Changing a Two-Helix Binder of SirA, One Residue at a Time

A single cysteine sits on one helix of this target, small and only mildly polar, in a surface otherwise rich in aromatic rings and greasy side chains. The target is SirA, the sporulation inhibitor of replication protein, from Bacillota; the sequence shown may be one domain of it. In Bacillus subtilis, SirA restrains DNA replication during sporulation by acting on the initiator protein DnaA. All structures and all binding outcomes described here are computed, and none has been measured.

Target sequence: MKYMIYEYATGMEKLFEQYPHLKDYFDSLTLDNNYLIQLMECAYKNVDYLNDVIYSALSKRQEYHRIGHLHIFENQLTHEIIRLEVKKYAIEVESRDKNNIFFDILYHNLKSYVIINGNL

Starting binder: MSRKLEMLYEEFVALVHLYVKLMREHERRKARGEEDLEELEEEIEEVFEEIMYVKDRIEEQLEREEQ

Here is the predicted structure of the unmutated complex.
């Protein structure tokens, strides 16, 4: 499955607390429209800092590889390949399961976030 | 919350509502098979730029108030 993670920009969580109808709108967006994708970028934080966070957590693992902003974890026993790409305002994850080694790292480092297109 | 920050948040909300209204109009006109959408598309882009500007102002104001 493939899903997107967005970290709220400074002040946006507080804004959504005051305007909860707006938050419900953003949380319900489908990302099949370029204008909706663009609108989502206005509320979210640059997440490039996560590249080094992920690298520091996994760099000693033989299963882990990094190519620029692309992070790959290969399980040799199950043949599962988990791909995570840090895009400027989003994190794109391709995995068999939502709960994976990358998600554990992100969970401990993201303060407020939303997951979109996590259709199971 | 300060008056300045409240005004910035209200401006952000108003611009998002306008953006959504324009985007929904774009979807309706496209669904009807209309082909002359360039002026509407330009307006949507302009509103997005205003949203990003107000977002930057909000961030700046929050930093000022947190010192």
């Amino acid at each position: 499955m493939k899903y997107m993670i967005y970290e709220y920009a400074t002040g946006m969580e507080k804004l959504f607390e005051q305007y909860p109808h707006l938050k419900d709108y953003f949380d319900s967006l489908t990302l099949d429209n370029n204008y909706l994708i663009q609108l989502m970028e206005c509320a979210y934080k640059n997440v490039d800092y996560l590249n080094d966070v992920i690298y520091s957590a996994l760099s000693k693992r033989q299963e882990y590889h990094r190519i620029g902003h692309l992070h790959i974890f290969e399980n040799q026993l199950t043949h599962e390949i988990i791909r995570l790409e840090v895009k400027k305002y989003a994190i794109e994850v391709e995995s068999r399961d939502k709960n994976n080694i990358f998600f554990d790292i992100l969970y401990h480092n993201l303060k407020s976030y939303v997951i979109i297109n996590g259709n199971l | 919350m300060s008056r300045k920050l409240e005004m910035l948040y209200e401006e952000f909300v108003a611009l998002v509502h306008l953006y959504v209204k324009l985007m929904r109009e774009h979807e309706r006109r496209k669904a009807r098979g209309e082909e002359d959408l360039e002026e509407l598309e330009e307006e949507i882009e302009e509103v997005f730029e205003e949203i990003m500007y107000v977002k930057d102002r909000i961030e700046e104001q929050l930093e000022r108030e947190e010192q």

The cysteine is Cys42 of the target. Around it lie the target's Met12, Leu15, Phe16, Leu22, Phe26 and Leu39, which are nonpolar, and the rings of Tyr19, Tyr25 and Tyr35, which also carry hydroxyls. Polar groups lie among them, including the side chain of Gln38 and exposed stretches of backbone.

The binder is a small protein of two helices. In the starting model, helix 1 places Phe12, Val16 and Tyr19 along this surface, with Tyr9 near one end and Met23 toward the other. Helix 2 brings Ile51, Met52 and Lys55 against the target's Cys42, and Phe48 against its Gln38. Each trial below makes one change to the running best, which at first is this starting binder.

Trial 1 is K55I. Lys55 lies in the second half of helix 2, where its long side chain rests against the target's Cys42. Under K55I, the interface with the target is predicted to become much weaker, so Lys55 stays. The model finds no placement of the variant it can trust, so no new contacts can be read. Isoleucine has no polar group at the end of its side chain, and that may be what this position misses.

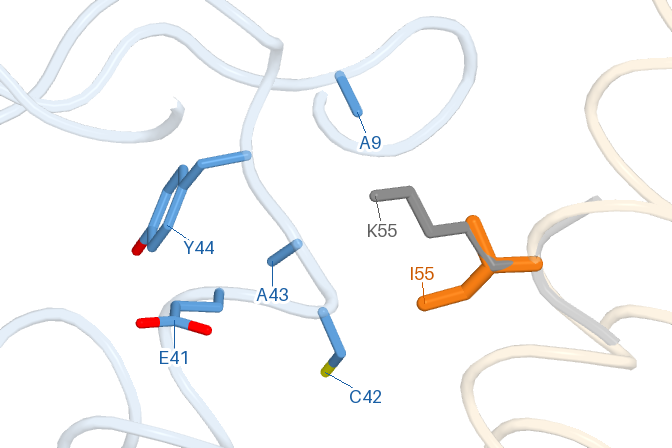
Close-up of K55I laid onto the earlier design's pose, with the old side chain in gray, the new one in orange, and the target's Ala9, Glu41, Cys42, Ala43 and Tyr44 in blue. In every panel, a dashed line is a polar contact in that particular model; some don't hold up in repeat predictions, and the text doesn't count them.

Trial 2 is F12M, on helix 1. The ring of Phe12 sits against the target's Met12 and Leu15. A note on F12M: it is predicted to leave affinity for the target about as it was, and the running best keeps Phe12. The binder's new Met12 leans on the target's Cys42 instead. Elsewhere, the binder's Met52 gains contact with the target's Glu41, while Val16 loses Leu39. Both side chains are large and nonpolar, so one set of greasy contacts may simply stand in for another.

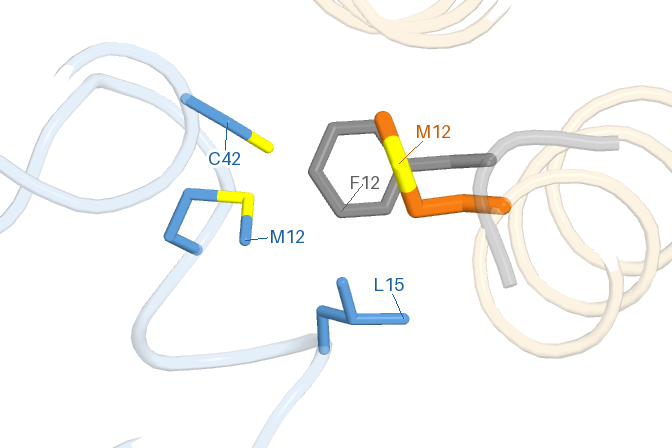
Close-up of F12M, with the target's Met12, Leu15 and Cys42.

Trial 3 is K55P, again at the lysine beside the target's Cys42. K55P, applied to this binder, is predicted to yield a far looser binder of the target, and it is not carried forward. Once more the model offers no reliable placement. Proline is poorly tolerated within helices and lacks a long polar side chain; either fault could be to blame.

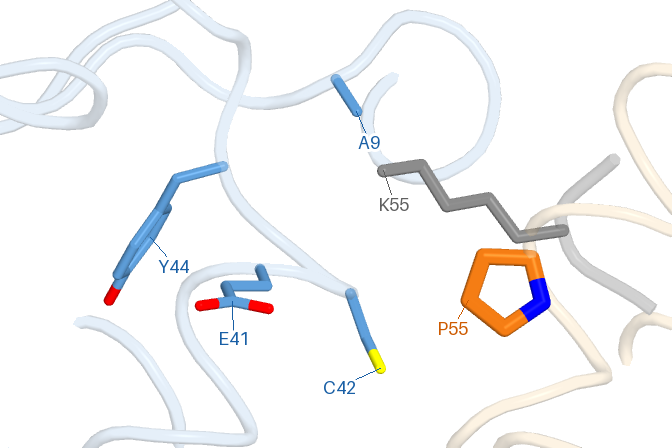
Close-up of K55P, with the target's Ala9, Glu41, Cys42 and Tyr44.

Trial 4 is F48A. Phe48, near the middle of helix 2, lays its ring against the target's Gln38. Under F48A, the interface with the target is predicted to become weaker, and Phe48 is retained. The variant's position against the target is too uncertain to list contacts. Alanine removes nearly the whole side chain, so a likely cause is the loss of the nonpolar surface that the ring supplied.

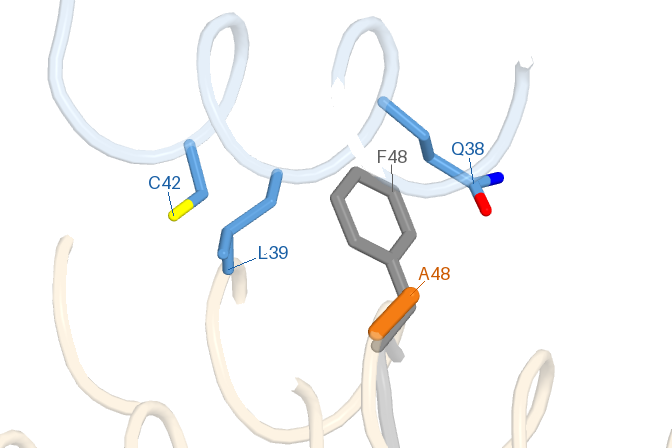
Close-up of F48A laid onto the earlier design's pose, with the target's Gln38, Leu39 and Cys42.

Trial 5 is K55Y, a third change at the lysine that touches the target's Cys42. A note on K55Y: it is predicted to weaken affinity for the target greatly, and Lys55 remains. The model again cannot settle the complex. Tyrosine does carry a polar hydroxyl, so polarity alone does not seem to be enough here; its bulky, rigid ring may be harder to accommodate than a slender, flexible chain.

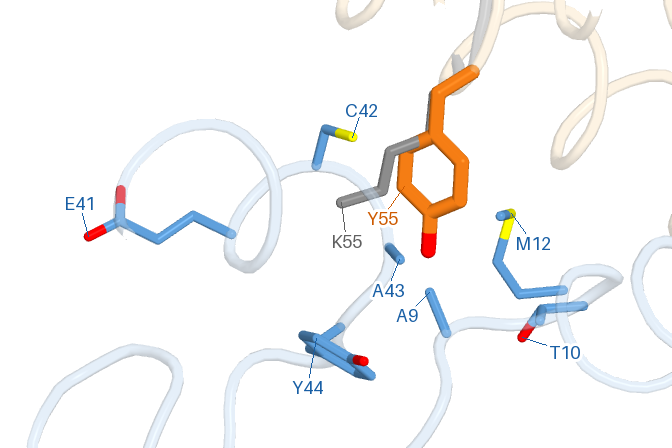
Close-up of K55Y laid onto the earlier design's pose, with the target's Ala9, Thr10, Met12, Glu41, Cys42, Ala43 and Tyr44.

Trial 6 is E10A. Glu10, near the start of helix 1, is at the margin of the interface and only grazes the target's Tyr19. E10A, applied to this binder, is predicted to yield a tighter binder of the target, and it becomes the running best. Ala10 has the same slight contact with Tyr19 that Glu10 had. The one listed gain is on the other helix, where the side chain of Lys55 now hydrogen-bonds to the backbone of the target's Glu41. The contacts at position 10 itself do not explain the improvement.

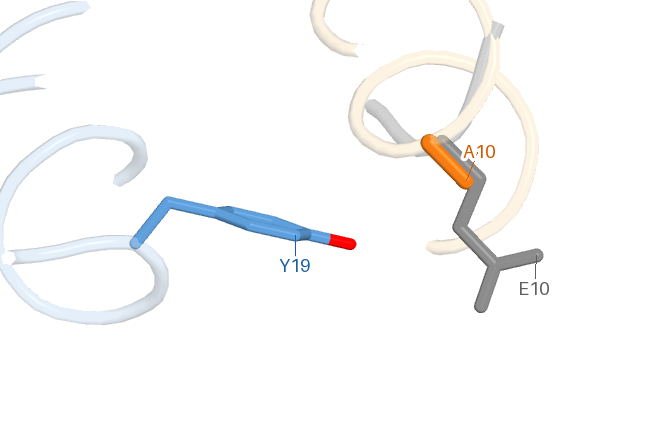
Close-up of E10A, with the target's Tyr19.

Trial 7 is M23F, made on the binder that now carries Ala10. Met23, in the second half of helix 1, lies against the target's Tyr35 and Leu36. Under M23F, the interface with the target is predicted to become stronger, and the running best now has Phe23 as well. The ring keeps both neighbors and adds the target's Asn33. Its broad nonpolar face may suit this spot, though one extra neighbor is thin evidence.

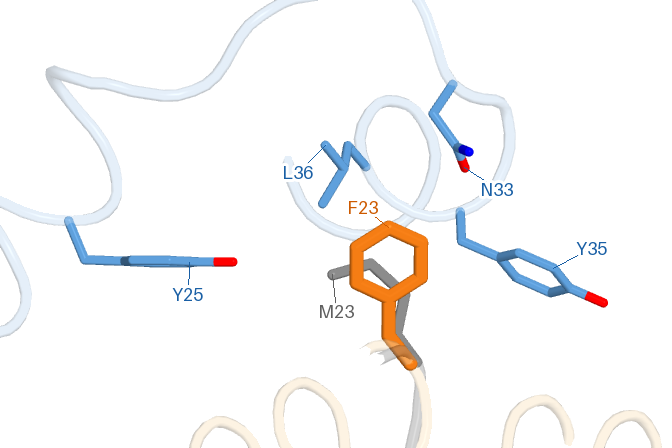
Close-up of M23F, with the target's Tyr25, Asn33, Tyr35 and Leu36.

Trial 8 is Y9M. Tyr9, toward the start of helix 1, does two jobs: its side chain hydrogen-bonds to the backbone of the target's Gly11, and its ring lies against the target's Lys14 and Leu15. A note on Y9M: it is predicted to weaken affinity for the target, so Tyr9 stays. Met9 keeps its contacts with Lys14 and Leu15 but has no hydrogen bond to Gly11. Val16 of the binder gains the target's Leu39, which evidently does not make up the difference. The lost hydrogen bond is the likeliest reason, since methionine has no hydroxyl to replace it.

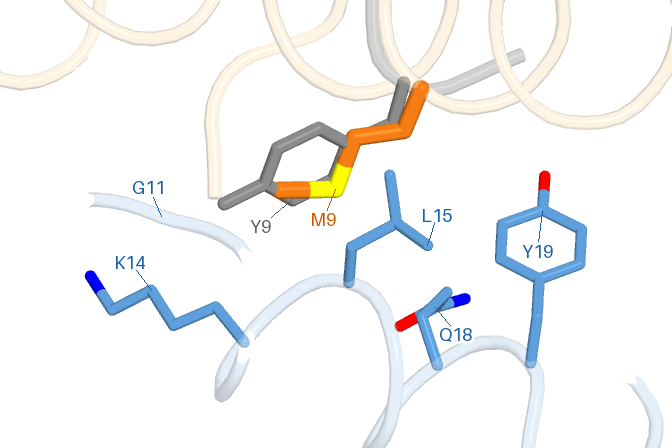
Close-up of Y9M, with the target's Gly11, Lys14, Leu15, Gln18 and Tyr19.

Trial 9 is K55Q. In the running best, Lys55 both hydrogen-bonds to the backbone of the target's Glu41 and touches Cys42. K55Q, applied to this binder, is predicted to yield a binder of the target roughly equivalent to the running best, which keeps its lysine. Gln55 turns to other partners, hydrogen-bonding to the backbone of the target's Thr10 and resting on the target's Met12, while the binder's Val16 gains Leu39. Glutamine is uncharged, so a positive charge does not seem essential; a flexible side chain with a polar end may be enough.

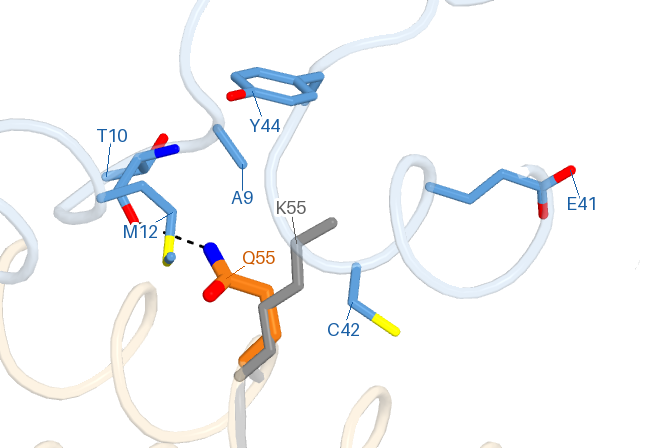
Close-up of K55Q, with the target's Ala9, Thr10, Met12, Glu41, Cys42 and Tyr44.

Trial 10 is V13M. Val13, on helix 1, presses its short branched side chain against the target's Tyr19. Under V13M, the interface with the target is predicted to become much weaker, and Val13 is kept. Yet Met13 touches the same tyrosine, so the contact list does not account for so large a drop. Methionine is longer than valine, and there may be too little room for it.

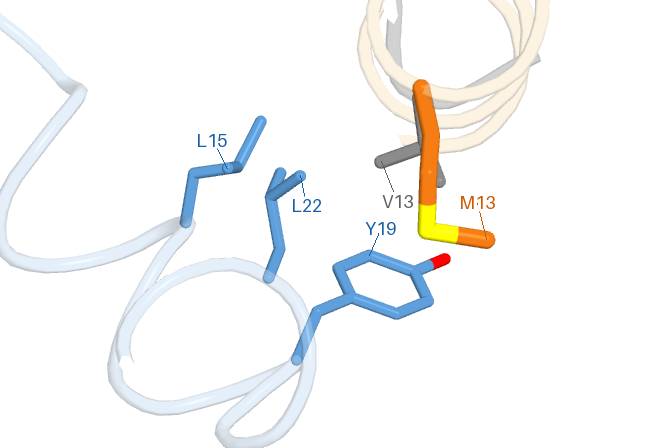
Close-up of V13M, with the target's Leu15, Tyr19 and Leu22.

Trial 11 is F12W, a return to helix 1. In the running best, Phe12 touches the target's Met12, Leu15 and Cys42. A note on F12W: it is predicted to improve affinity for the target, and Trp12 joins Ala10 and Phe23 in the running best. The indole keeps all three neighbors and adds the target's Phe16, Leu22, Phe26 and Ala43. Nearby, the binder's Val16 exchanges Leu22 for Leu39. The larger aromatic surface probably helps by covering more of this nonpolar patch.

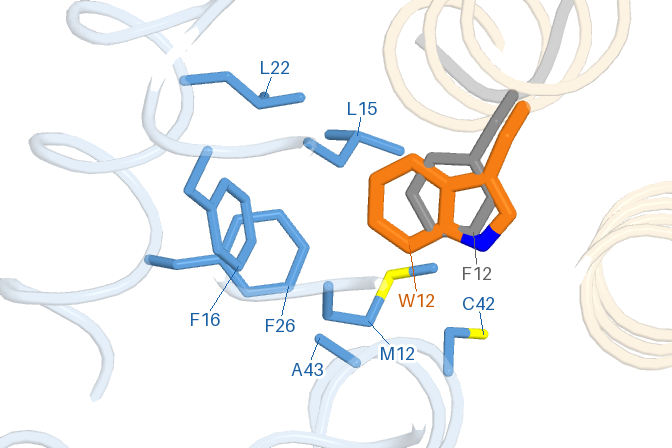
Close-up of F12W, with the target's Met12, Leu15, Phe16, Leu22, Phe26, Cys42 and Ala43.

Trial 12 is Y19F, which removes a single hydroxyl. Tyr19 of the binder, midway along helix 1, hydrogen-bonds to the backbone of the target's Tyr35 and to Gln38, while its ring lies against Tyr35 and Leu39. Y19F, applied to this binder, is predicted to yield a looser binder of the target, and Tyr19 stays. Phe19 still touches Tyr35 and Leu39 and adds Leu36, but both hydrogen bonds are gone. Other contacts shift too: Val13 gains Leu15, and Phe48 gains Tyr35 and Leu39, while Trp12 loses Ala43, Phe23 loses Tyr35, and Glu45 loses its hydrogen bond to Gln38. The missing hydroxyl is the simplest explanation, since the ring itself remains well surrounded.

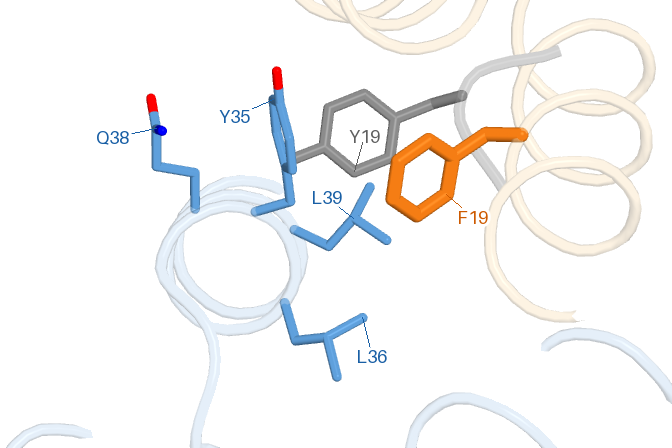
Close-up of Y19F, with the target's Tyr35, Leu36, Gln38 and Leu39.

Trial 13 is E45T. Glu45, on helix 2, hydrogen-bonds to the target's Gln38. Under E45T, the interface with the target is predicted to become neither clearly stronger nor clearly weaker, and the running best keeps Glu45. Thr45 makes no lasting contact with the target. The hydrogen bond from Glu45 therefore seems to add little, perhaps because Tyr19 of the binder also bonds to Gln38.

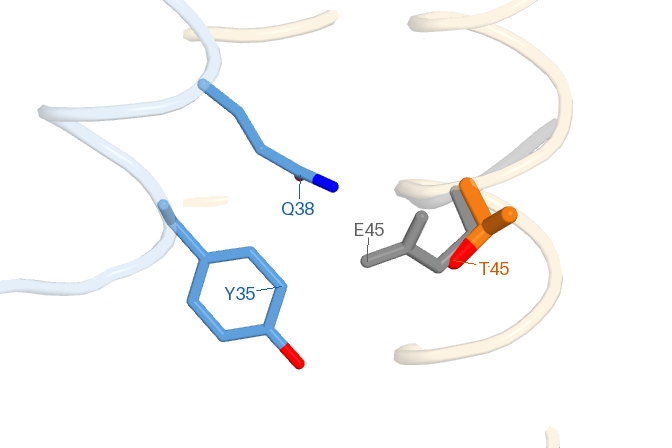
Close-up of E45T, with the target's Tyr35 and Gln38.

Trial 14 is V20K. Val20, on helix 1, lies against the ring of the target's Tyr25. A note on V20K: it is predicted to leave affinity for the target much as it is, so Val20 is not replaced. Lys20 also rests on Tyr25, while the binder's Val16 takes up Leu22 and gives up Leu39. The carbon chain of lysine can lie along a ring much as valine does, which may be why a charge is tolerated here.

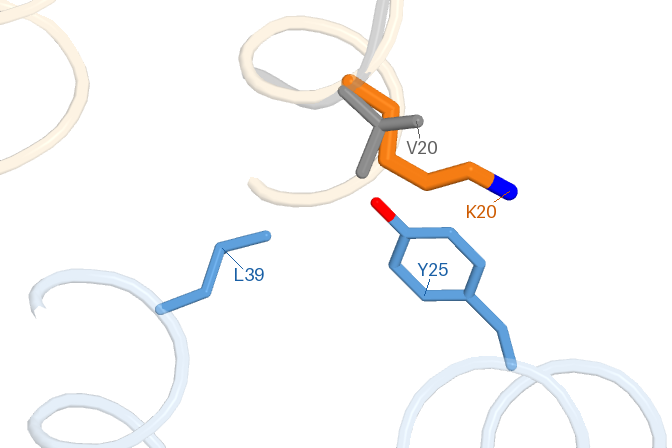
Close-up of V20K, with the target's Tyr25 and Leu39.

Trial 15 is E27D. Glu27, in the last part of helix 1, has only a passing contact with the target's Asn33. E27D, applied to this binder, is predicted to yield a binder of the target about equivalent to the running best, which stays unchanged. Asp27, with the same charge on a shorter side chain, no longer keeps that contact. So slight a contact probably had little to lose.

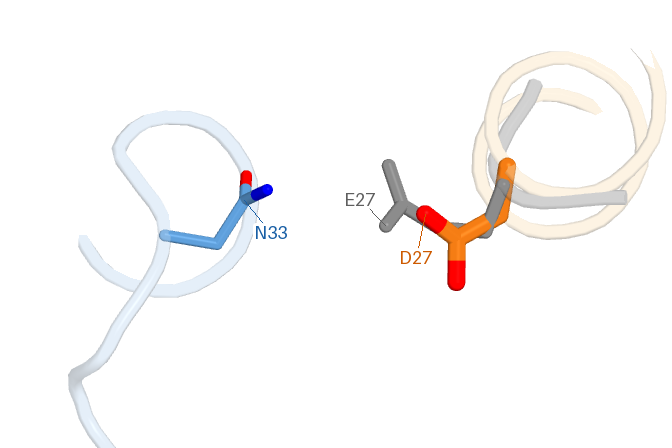
Close-up of E27D, with the target's Asn33.

Trial 16 is E41D. The binder's Glu41, on helix 2, lies at the edge of the interface and comes only lightly against the target's Tyr35. Under E41D, the interface with the target is predicted to become neither stronger nor weaker to any clear degree, and Glu41 remains. Asp41 does form a hydrogen bond with Tyr35. That bond may be worth little at this edge position.

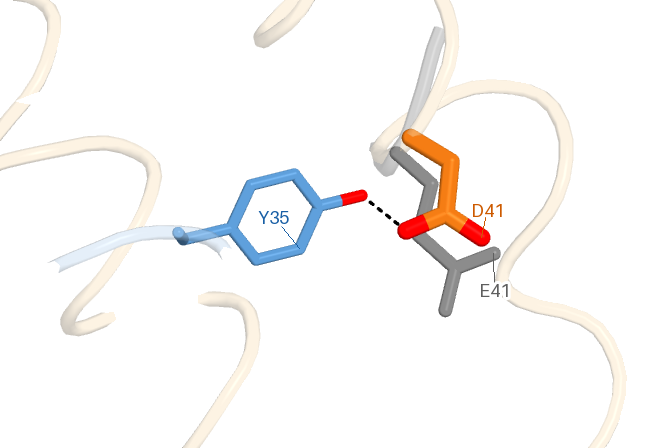
Close-up of E41D, with the target's Tyr35.

Trial 17 is H26T. His26, on helix 1, has a faint contact with the same target tyrosine, Tyr35. A note on H26T: it is predicted to leave affinity for the target nearly as is, and His26 is retained. Thr26 does not hold on to the target, though the binder's Glu41 now hydrogen-bonds to Tyr35. Threonine is smaller and has no ring, but the contact it gives up was already weak.

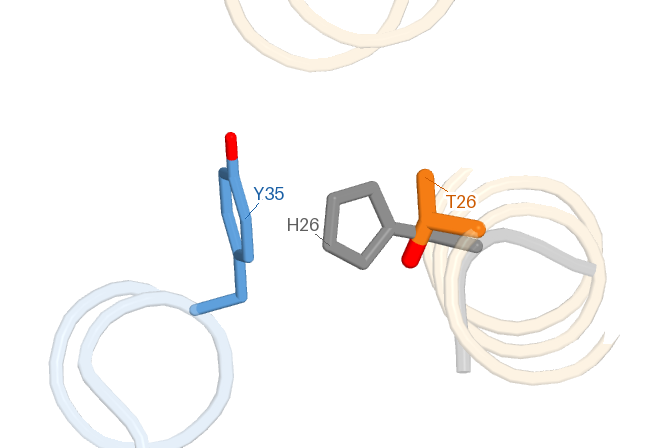
Close-up of H26T, with the target's Tyr35.

Trial 18 is V16L. Val16, at the center of helix 1's contact face, sits against the target's Phe26 and Leu39. V16L, applied to this binder, is predicted to yield a looser binder of the target, and Val16 stays. Leu16 keeps Phe26 but exchanges Leu39 for Leu22. The binder's Tyr9 gains Lys14, and its Trp12 loses Ala43. Leucine is just as nonpolar as valine but larger, so a tight fit is a reasonable guess.

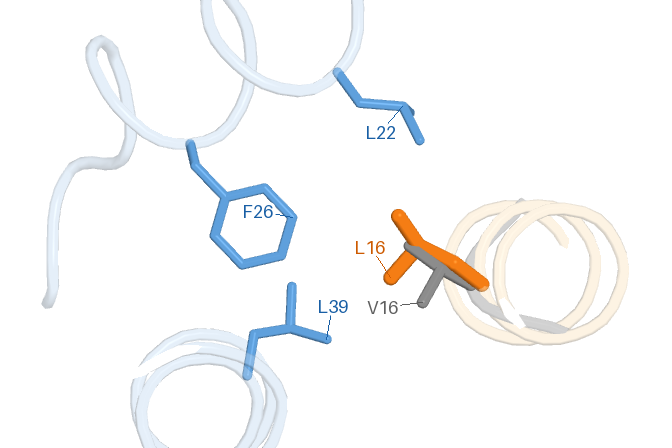
Close-up of V16L, with the target's Leu22, Phe26 and Leu39.

Trial 19 is F23M, which puts back the methionine of the starting binder while Ala10 and Trp12 stay in place. Phe23 touches the target's Asn33, Tyr35 and Leu36. Under F23M, the interface with the target is predicted to become neither stronger nor weaker by a clear margin, and the running best keeps Phe23. Met23 holds Tyr35 and Leu36 and loses only Asn33. Both side chains are large and nonpolar, and the benefit predicted for phenylalanine earlier, beside Phe12, is not evident beside Trp12.

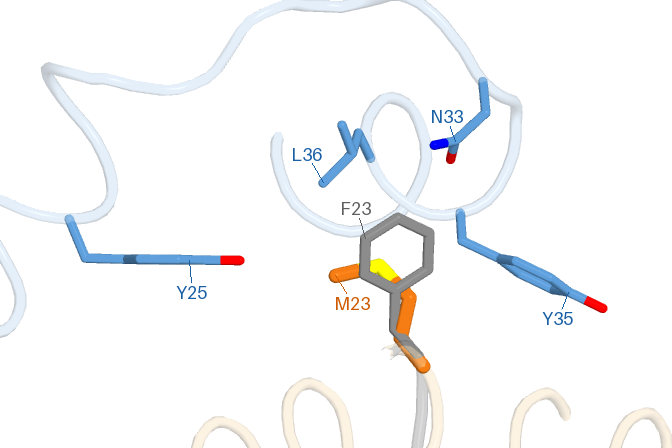
Close-up of F23M, with the target's Tyr25, Asn33, Tyr35 and Leu36.

The best design overall is therefore the running best set in trial 11. It differs from the starting binder by E10A, M23F and F12W, and it is predicted to bind the target far more strongly than that binder does.

Final binder: MSRKLEMLYAEWVALVHLYVKLFREHERRKARGEEDLEELEEEIEEVFEEIMYVKDRIEEQLEREEQ

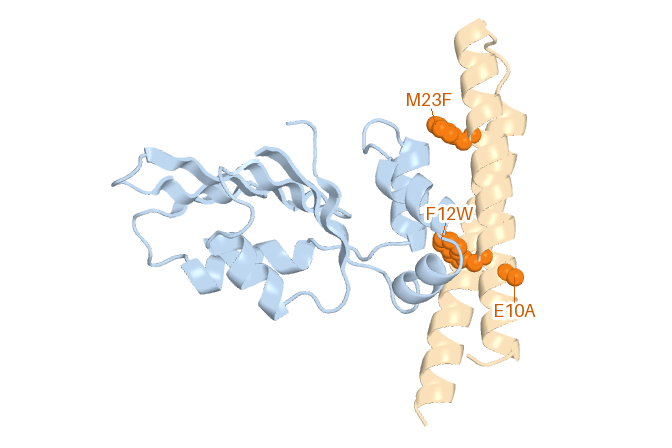
The whole final complex, with the target in pale blue, the binder in pale orange, and the side chains that differ from the start, at positions 10, 12 and 23, as orange spheres.

What does this target want from a binder? The predictions favor a broad nonpolar face on helix 1, with a few hydrogen-bonding groups set into it. At position 12, a large aromatic side chain suits the patch formed by the target's Met12, Leu15, Phe16, Leu22, Phe26, Cys42 and Ala43. Tryptophan is favored over phenylalanine, while methionine comes out level with phenylalanine. Positions 13 and 16 favor compact valine: methionine at 13 and leucine at 16 are both predicted to cost affinity, so extra bulk is best avoided there.

Positions 9 and 19 favor tyrosine, whose ring covers nonpolar surface while its hydroxyl can hydrogen-bond. Methionine at 9 and phenylalanine at 19 keep much of the packing but lose the hydrogen bonds, and both are predicted to bind less well. Near the target's Tyr35 and Leu36, position 23 wants a large nonpolar side chain. Phenylalanine is favored over methionine in one setting and level with it in another, so that preference is uncertain.

On helix 2, position 48 favors a large ring over alanine. Position 55, beside the target's Cys42, favors a long, flexible side chain with a polar end: lysine and glutamine are predicted to serve about equally well, while isoleucine, proline and tyrosine are all predicted to be very harmful.

The edges are more forgiving. The single substitutions tried at positions 20, 26, 27, 41 and 45 make little predicted difference, even where a hydrogen bond is gained or lost. At position 10, alanine is favored over glutamate for reasons the contacts do not reveal. The predictions thus favor care with the fit at the center, keeping hydrogen bonds that sit within well-packed rings, and expecting little from an isolated polar contact at the rim.